Q: What surface of the target does this nanobody cover? The target is a PHD-type domain-containing protein from Caenorhabditis brenneri.

Target sequence: MSAKHAQRGNYESSDDEDEEDSTRKWCFCDDVSHGQMIRCDNRDCTLRWFHFPCIGITEAPKGKWICPRCDVTKKLNAKKTK

Starting nanobody: QVQLVESGGGLVQAGGSLRLSCAASGRTDSILFMGWFRQAQGKEREFVATILWITGVTYYTNSVKGRFTISRDDATNTVYLQMNSLKPEDTAIYYCAARTVYEYGSYSNPKYYDYWGQGTQVTVSS

Computed backbone of the complex, before any changes:
């Protein structure tokens, strides 16, 4: 572990998600960034980045993309407000 | 608020096939994943297969790839597990599980599944 960078969070005594950049976990698999990734275009998305195999694609979609979790969540919210 | 009801377990000889079914009822519109875990006697519950409901993308543990197929029927909120080329080491209680959009974490970790069925026994004799 590098002595310098800002380990953030700091739980067990100093750090939890401080090693976030390369160690932050994404996607439905809860794994670090690897291979091809796509960002959900919903600004409020909590997962934000997804591995291509985990969402079943081999190429980046053209245009905007909303992840399956946000898609379902928006549909649920639309039922409540309308 | 979600009820999961499994069926289809039983006793089968090695090399045989079984098909498990799991029907979801109740407040199902928040379900993101439905899938199967299994627990052999004396072992921890382990991931078998799950399906990302809205897209149909499937996930399998390595030991069942090529032998098991998970599928869904969206109209009936039912998930199926077709188990072919069964081996004695597949003997376990198989649990249907459902995960909502409100859980975060790995799709293969049982602690992030909100609803569980009662389980159905699968016994594979040699």
């Amino acid at each position: 572990m590098s002595a310098k960078h800002a380990q953030r969070g700091n739980y067990e005594s100093s750090d939890d998600e401080d090693e976030e950049d390369s160690t932050r976990k994404w996607c439905f698999c809860d794994d670090v960034s690897h291979g091809q990734m796509i960002r959900c275009d919903n600004r409020d998305c909590t997962l934000r980045w997804f591995h291509f195999p985990c969402i079943g694609i081999t190429e980046a979609p053209k245009g905007k993309w909303i992840c399956p979790r946000c898609d379902v969540t928006k549909k649920l919210n639309a039922k409540k407000t309308k | 608020q979600v009820q999961l009801v499994e069926s289809g377990g039983g006793l089968v000889q090695a090399g045989g096939s079984l098909r498990l079914s799991c029907a979801a009822s109740g407040r199902t519109d928040s379900i993101l994943f439905m899938g199967w875990f299994r627990q052999a006697q004396g072992k921890e519950r382990e991931f078998v297969a799950t399906i990302l409901w809205i897209t149909g993308v499937t996930y399998y543990t390595n030991s069942v790839k090529g032998r098991f197929t998970i599928s869904r029927d969206d109209a009936t909120n039912t998930v199926y597990l077709q188990m072919n080329s069964l081996k004695p080491e597949d003997t376990a209680i198989y649990y249907c599980a459902a995960r909502t959009v409100y859980e975060y974490g790995s799709y293969s970790n049982p602690k992030y599944y909100d609803y569980w069925g009662q389980g159905t026994q699968v016994t594979v004799s040699s």

A: It covers a patch of loops and helices. The target's loops contribute Phe28, Cys29, Thr46 and Leu47, and its helices contribute Cys54, Pro68, Arg69, Val72, Leu76 and Lys79. Numbering runs sequentially along each chain, with no antibody scheme. Every structure and outcome here is a computed prediction, not a laboratory measurement.

Q: Each mutant carries a swap in the nanobody and is compared with the template, the best design so far. What about glutamine in place of Gly105, a CDR3 residue that grazes the target's Phe28 and Asp30?

A: The mutant scores far below the template and cannot be placed reliably on the target. The loop may have no room for a long side chain here.

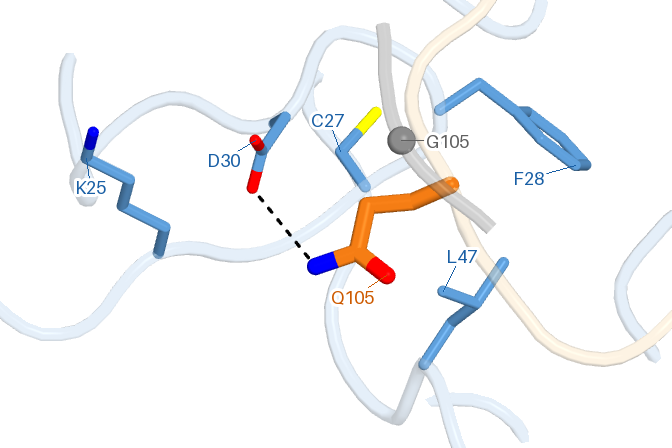
Glutamine (orange) in place of Gly105 (gray), with target residues including Phe28 and Asp30 in blue. Only one of the repeated predictions is pictured each time, with dashes for its possible hydrogen bonds; the discussion ignores those that don't recur across predictions.

Q: And serine in place of Gly105, beside the same target residues?

A: It too is far inferior by the score, with no dependable binding mode. Since even a small side chain is costly, the loop probably needs glycine's unusual backbone angles or its close fit.

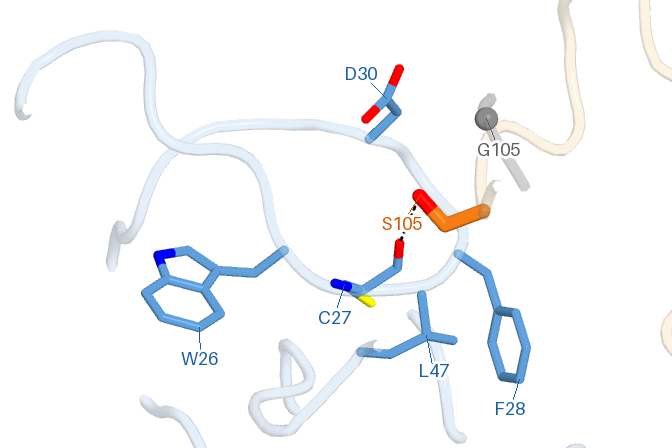
Serine in place of Gly105, near the target's Phe28 and Asp30.

Q: Tyr104 in CDR3 lies against the target's Thr46, Leu47 and Arg69, hydrogen bonding to the threonine and arginine. What does leucine in place of Tyr104 do?

A: Predicted affinity is higher, and this mutant becomes the template. Leucine keeps the packing and gives up the hydrogen bonds. A compact nonpolar group may fit better against the target's leucine and the hydrocarbon parts of its threonine and arginine, while the bonds perhaps gained little over bonds to water.

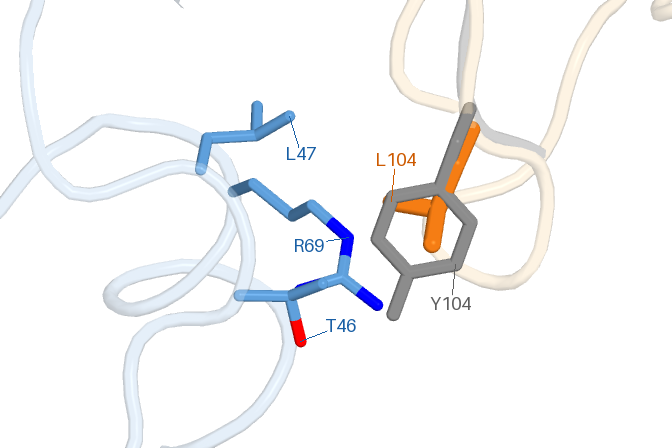
Leucine in place of Tyr104, with the target's Thr46, Leu47 and Arg69.

Q: What about arginine in place of Tyr102, a CDR3 residue in faint contact with the target's Leu76 and Lys80?

A: That swap is predicted to weaken binding. The arginine only brushes the target's Arg69, and its positive charge may be unwelcome on a surface that already carries arginine and lysine.

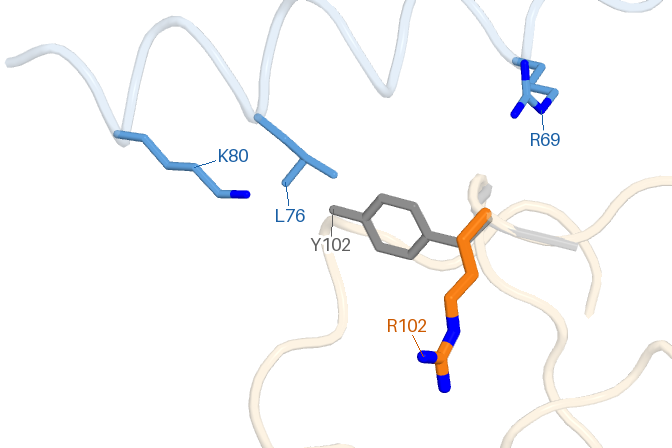
Arginine in place of Tyr102, with the target's Arg69, Leu76 and Lys80.

Q: Val101 in CDR3 rests on the target's Arg69 and Val72, and its backbone hydrogen bonds to that arginine. How does glutamate in place of Val101 fare?

A: It scores far below the template, and its position on the target is uncertain. Although an acid could pair with arginine, here it probably puts a charge where nonpolar packing is needed.

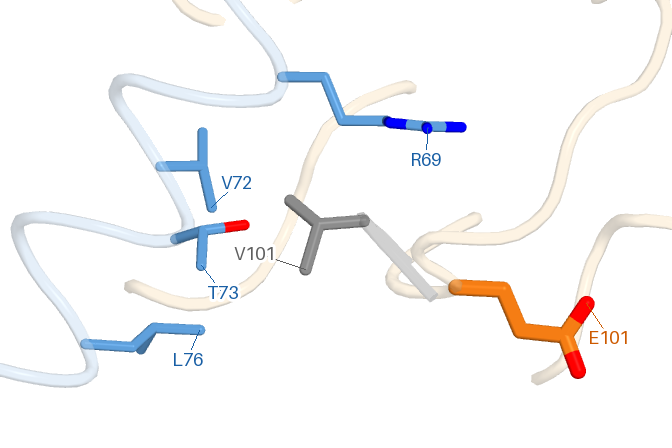
Glutamate in place of Val101, near the target's Arg69 and Val72.

Q: Ser106 in CDR3 hydrogen bonds to the backbone of the target's Cys29. What happens with leucine in place of Ser106?

A: The mutant is inferior by the score. Leucine lies against the target's Cys29 and Asp30 but has no hydroxyl to make the bond, which is the likely cost. Elsewhere, the nanobody's Thr55 loses touch with the target's Pro68.

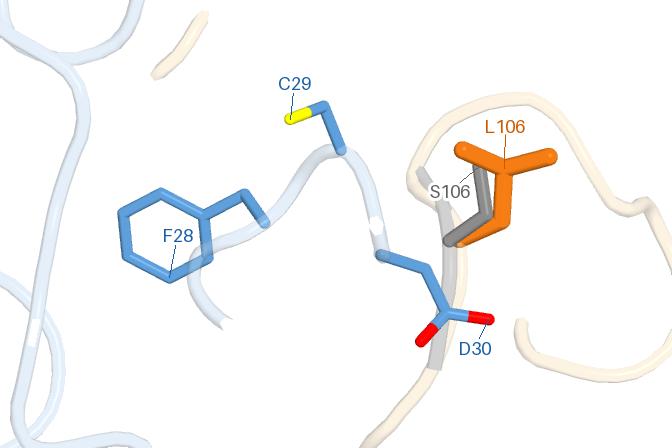
Leucine in place of Ser106, with the target's Phe28, Cys29 and Asp30.

Q: In CDR1, Leu32 nestles against the target's Phe28, Pro68 and Arg69. How about asparagine in place of Leu32?

A: Predicted affinity is much lower, and no convincing complex emerges. Asparagine is close to leucine in size, but its polar amide is presumably a poor partner for phenylalanine and proline rings.

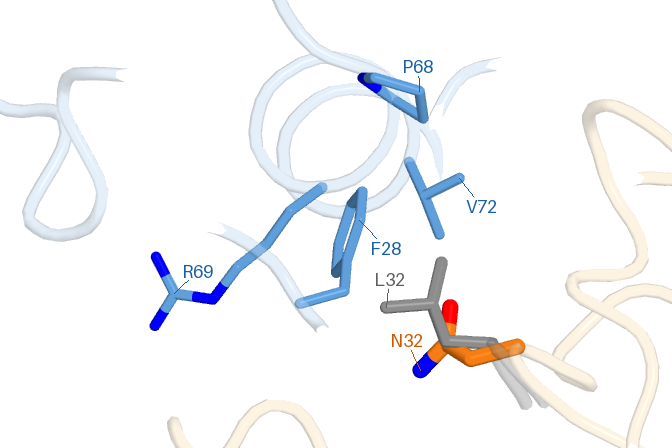
Asparagine in place of Leu32, near the target's Phe28, Pro68 and Arg69.

Q: And isoleucine in place of Leu32, at that same spot?

A: This also scores far below the template, without a trustworthy placement. Isoleucine is just as nonpolar but branches closer to the backbone, so shape seems to matter as well.

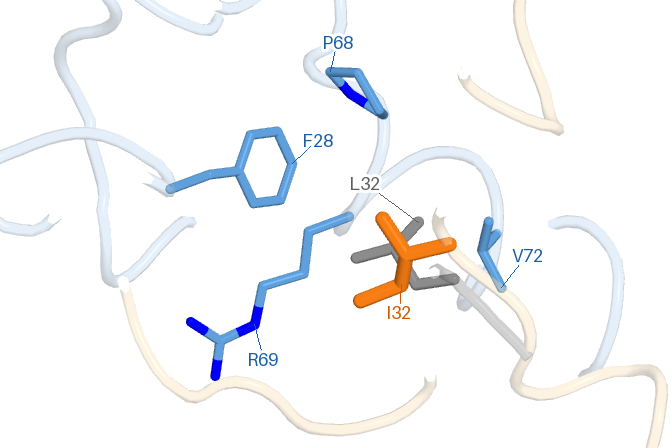
Isoleucine in place of Leu32, near the target's Phe28, Pro68 and Arg69.

Q: Its neighbor Phe33 leans on the target's Phe28. What does tyrosine in place of Phe33 give?

A: The swap is predicted to weaken binding greatly, leaving the arrangement of the chains in doubt. Only a hydroxyl is added, so it may be crowded or buried without a partner.

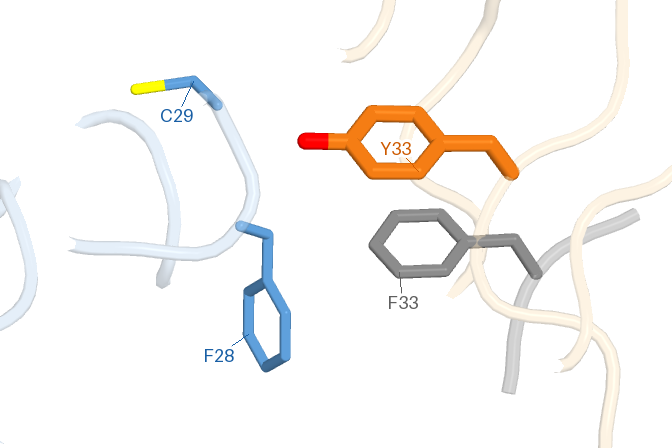
Tyrosine in place of Phe33, with the target's Phe28 and Cys29.

Q: Asp29 in CDR1 touches the target's Leu76 and forms a salt bridge with its Lys79. What about isoleucine in place of Asp29?

A: By the score, it is far inferior. Isoleucine still meets the target's Leu76, but the salt bridge is gone, and the nanobody's Thr55 comes away from the target's Pro68. The charge pair probably helps secure this edge of the interface.

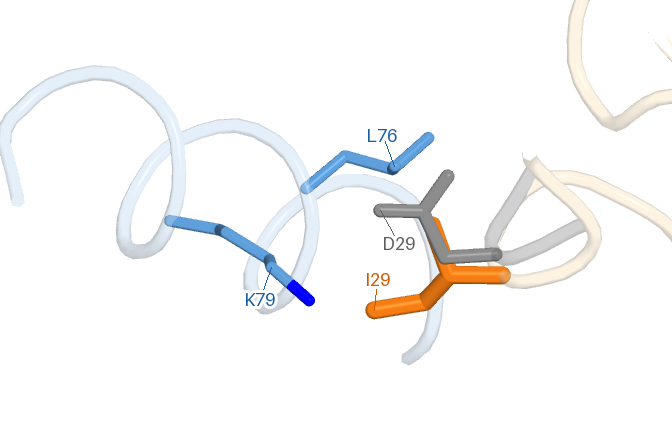
Isoleucine in place of Asp29, with the target's Leu76 and Lys79.

Q: How does valine in place of Ser106 compare, at the residue bonded to the backbone of the target's Cys29?

A: It scores below the template. Like leucine, valine contacts the target's Cys29 and Asp30 without the hydrogen bond. The similar result at a smaller size points to the missing hydroxyl.

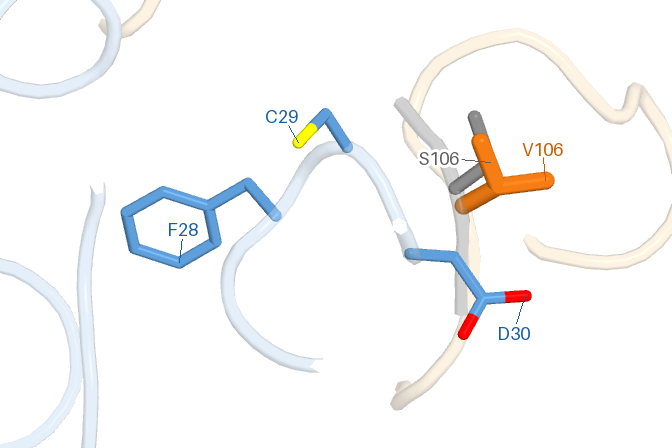
Valine in place of Ser106, with the target's Phe28, Cys29 and Asp30.

Q: What about leucine in place of Val101, which sits on the target's Arg69 and Val72?

A: Predicted affinity is much lower. Leucine keeps that packing, but the backbone hydrogen bond to the target's Arg69 disappears, as does the contact between the nanobody's Thr55 and the target's Pro68. The longer side chain may push the loop out of position.

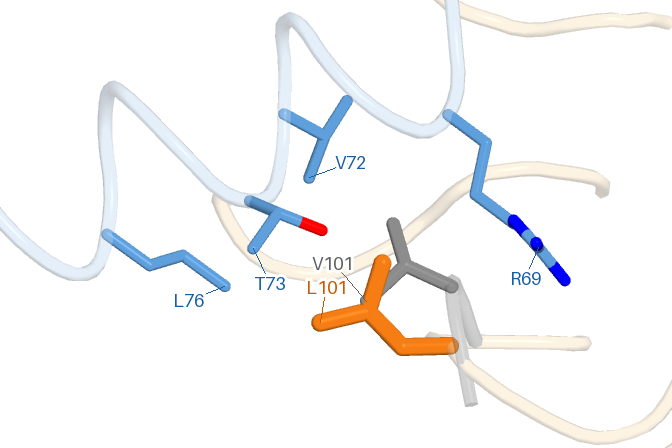
Leucine in place of Val101, near the target's Arg69 and Val72.

Q: And serine in place of Val101, facing the same pair?

A: The mutant is far inferior by the score and has no well-defined position on the target. Serine probably offers too little nonpolar surface. Taken with glutamate and leucine, this suggests a need for both valine's size and its hydrophobic character.

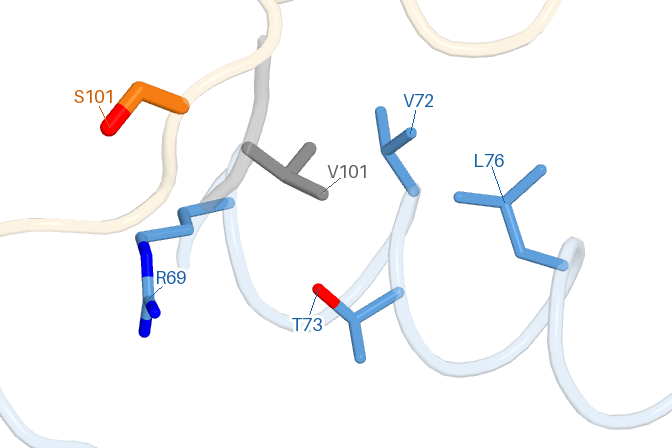
Serine in place of Val101, overlaid on the template's pose near the target's Arg69 and Val72.

Q: Tyr59 in CDR2 lies on the target's Cys54 and hydrogen bonds to its backbone. What follows from serine in place of Tyr59?

A: The score is about level, and the template keeps its tyrosine. Serine makes no lasting contact with the target, so the tyrosine's interactions apparently contribute little.

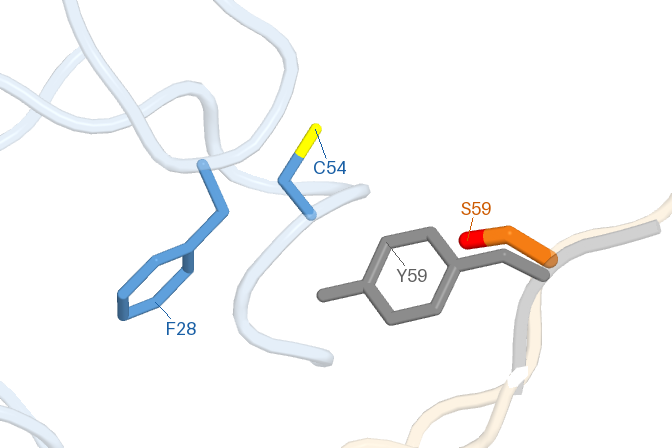
Serine in place of Tyr59, with the target's Phe28 and Cys54.

Q: How about alanine in place of Thr55, the CDR2 residue touching the target's Pro68?

A: Predicted affinity is essentially unchanged, and threonine stays. Alanine has no consistent contact with the target. The loss of this contact in earlier mutants is therefore more likely a sign of a shifted fit than the cause of their lower scores.

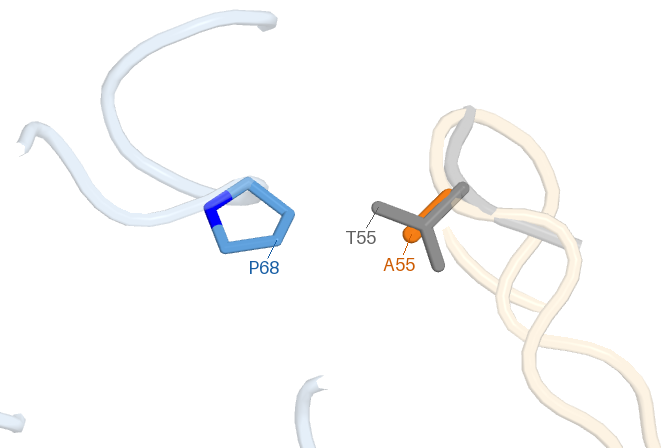
Alanine in place of Thr55, with the target's Pro68.

Q: Val57, also in CDR2, rests against the target's Ile55. What does threonine in place of Val57 do?

A: It scores far below the template, and the complex is poorly determined. Threonine has nearly valine's shape, so a hydroxyl facing the nonpolar isoleucine may be the problem, though this contact alone hardly explains so large a drop.

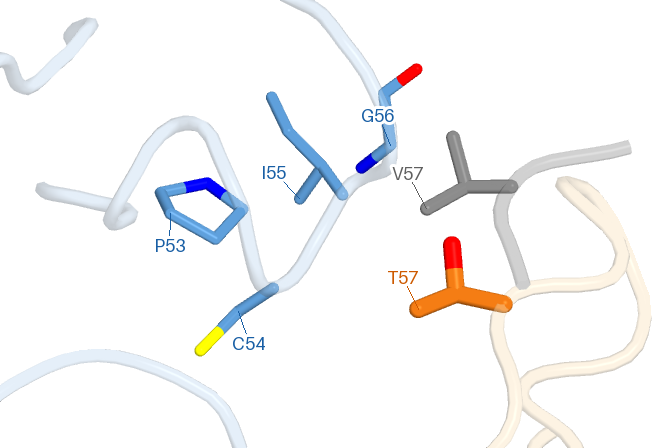
Threonine in place of Val57, near the target's Cys54, Ile55 and Gly56.

Q: What about arginine in place of Leu32, among the target's Phe28, Pro68 and Arg69?

A: It is predicted to weaken binding sharply, with no credible docking arrangement. A long, positive side chain probably fits badly between the rings and may repel the target's arginine. As with asparagine and isoleucine, leucine's combination of shape and chemistry is lost.

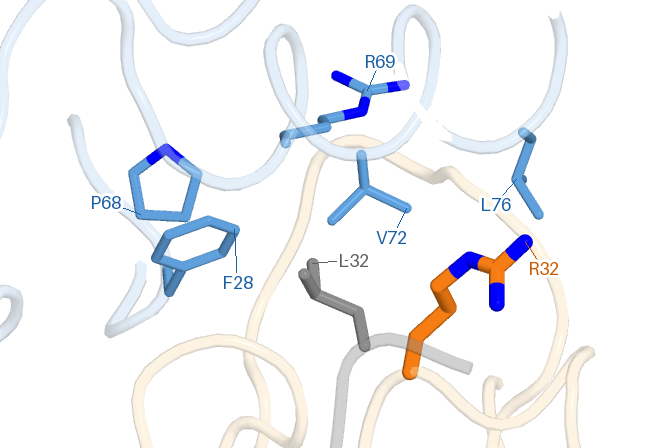
Arginine in place of Leu32, near the target's Phe28, Pro68 and Arg69.

Q: The template's Leu104 packs against the target's Thr46, Leu47 and Arg69. How does glycine in place of Leu104 fare?

A: Predicted affinity is lower. Glycine keeps no regular contact with the target, which suggests that leucine's packing contributes in its own right and that its advantage goes beyond removing tyrosine's bulk.

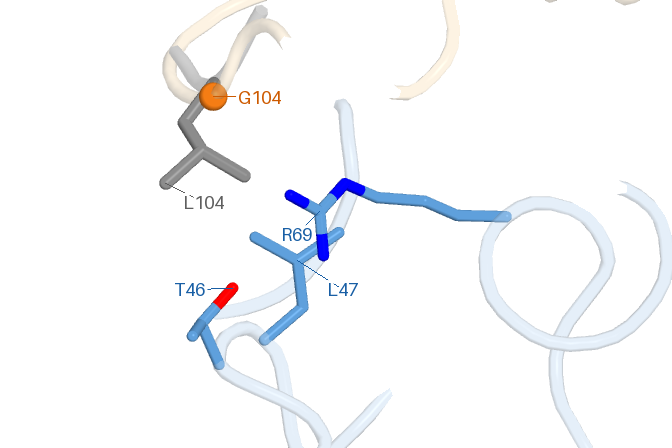
Glycine in place of Leu104, with the target's Thr46, Leu47 and Arg69.

Q: Ile54 in CDR2 sits against the target's Pro68 and Val72. What happens with proline in place of Ile54?

A: The mutant is superior by the score and becomes the template. Proline meets the same target residues, so the contacts do not explain the gain. Its ring may stiffen the loop in a suitable shape while still offering a nonpolar surface.

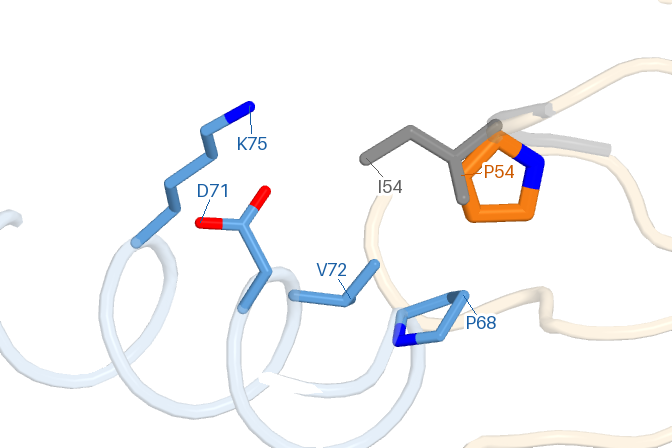
Proline in place of Ile54, with the target's Pro68, Asp71, Val72 and Lys75.

Q: Which design is best overall?

A: The one that combines leucine in place of Tyr104 with proline in place of Ile54. It scores far above the starting nanobody, and its predicted interface is moderately confident.

Final sequence: QVQLVESGGGLVQAGGSLRLSCAASGRTDSILFMGWFRQAQGKEREFVATILWPTGVTYYTNSVKGRFTISRDDATNTVYLQMNSLKPEDTAIYYCAARTVYELGSYSNPKYYDYWGQGTQVTVSS

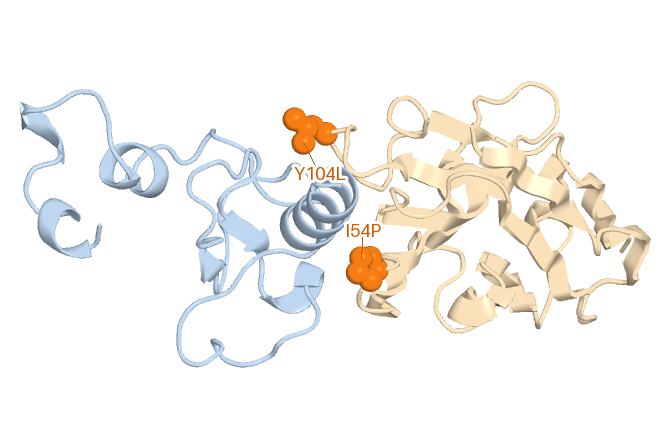
The whole final complex, with the target in pale blue, the nanobody in pale orange and the changed side chains, Pro54 and Leu104, as orange spheres.

Q: What does this target want from a binder?

A: The predictions favor closely fitted nonpolar side chains around the target's Phe28, Pro68, Arg69 and Val72, supplied by the nanobody's Leu32, Phe33, Pro54 and Val101. They also favor leucine at binder position 104 against the target's Thr46 and Leu47, valine at binder position 57 against the target's Ile55, and glycine at binder position 105. The nanobody's Leu52 and Tyr107 also contact the target's Phe28, but no mutant tests them.

Polar contacts are favored in specific places: from the nanobody's Asp29 to the target's Lys79, from its Ser106 to the backbone of the target's Cys29, and from its Val101 backbone to the target's Arg69. The nanobody's Thr55 and Tyr59 appear to tolerate smaller residues.

The predictions argue against polar or charged groups in the nonpolar core, arginine at binder position 102, and exchanging the nanobody's Asp29 or Ser106 for a hydrocarbon side chain. Even seemingly conservative swaps at binder positions 32, 33, 57 and 101 are predicted to weaken binding greatly.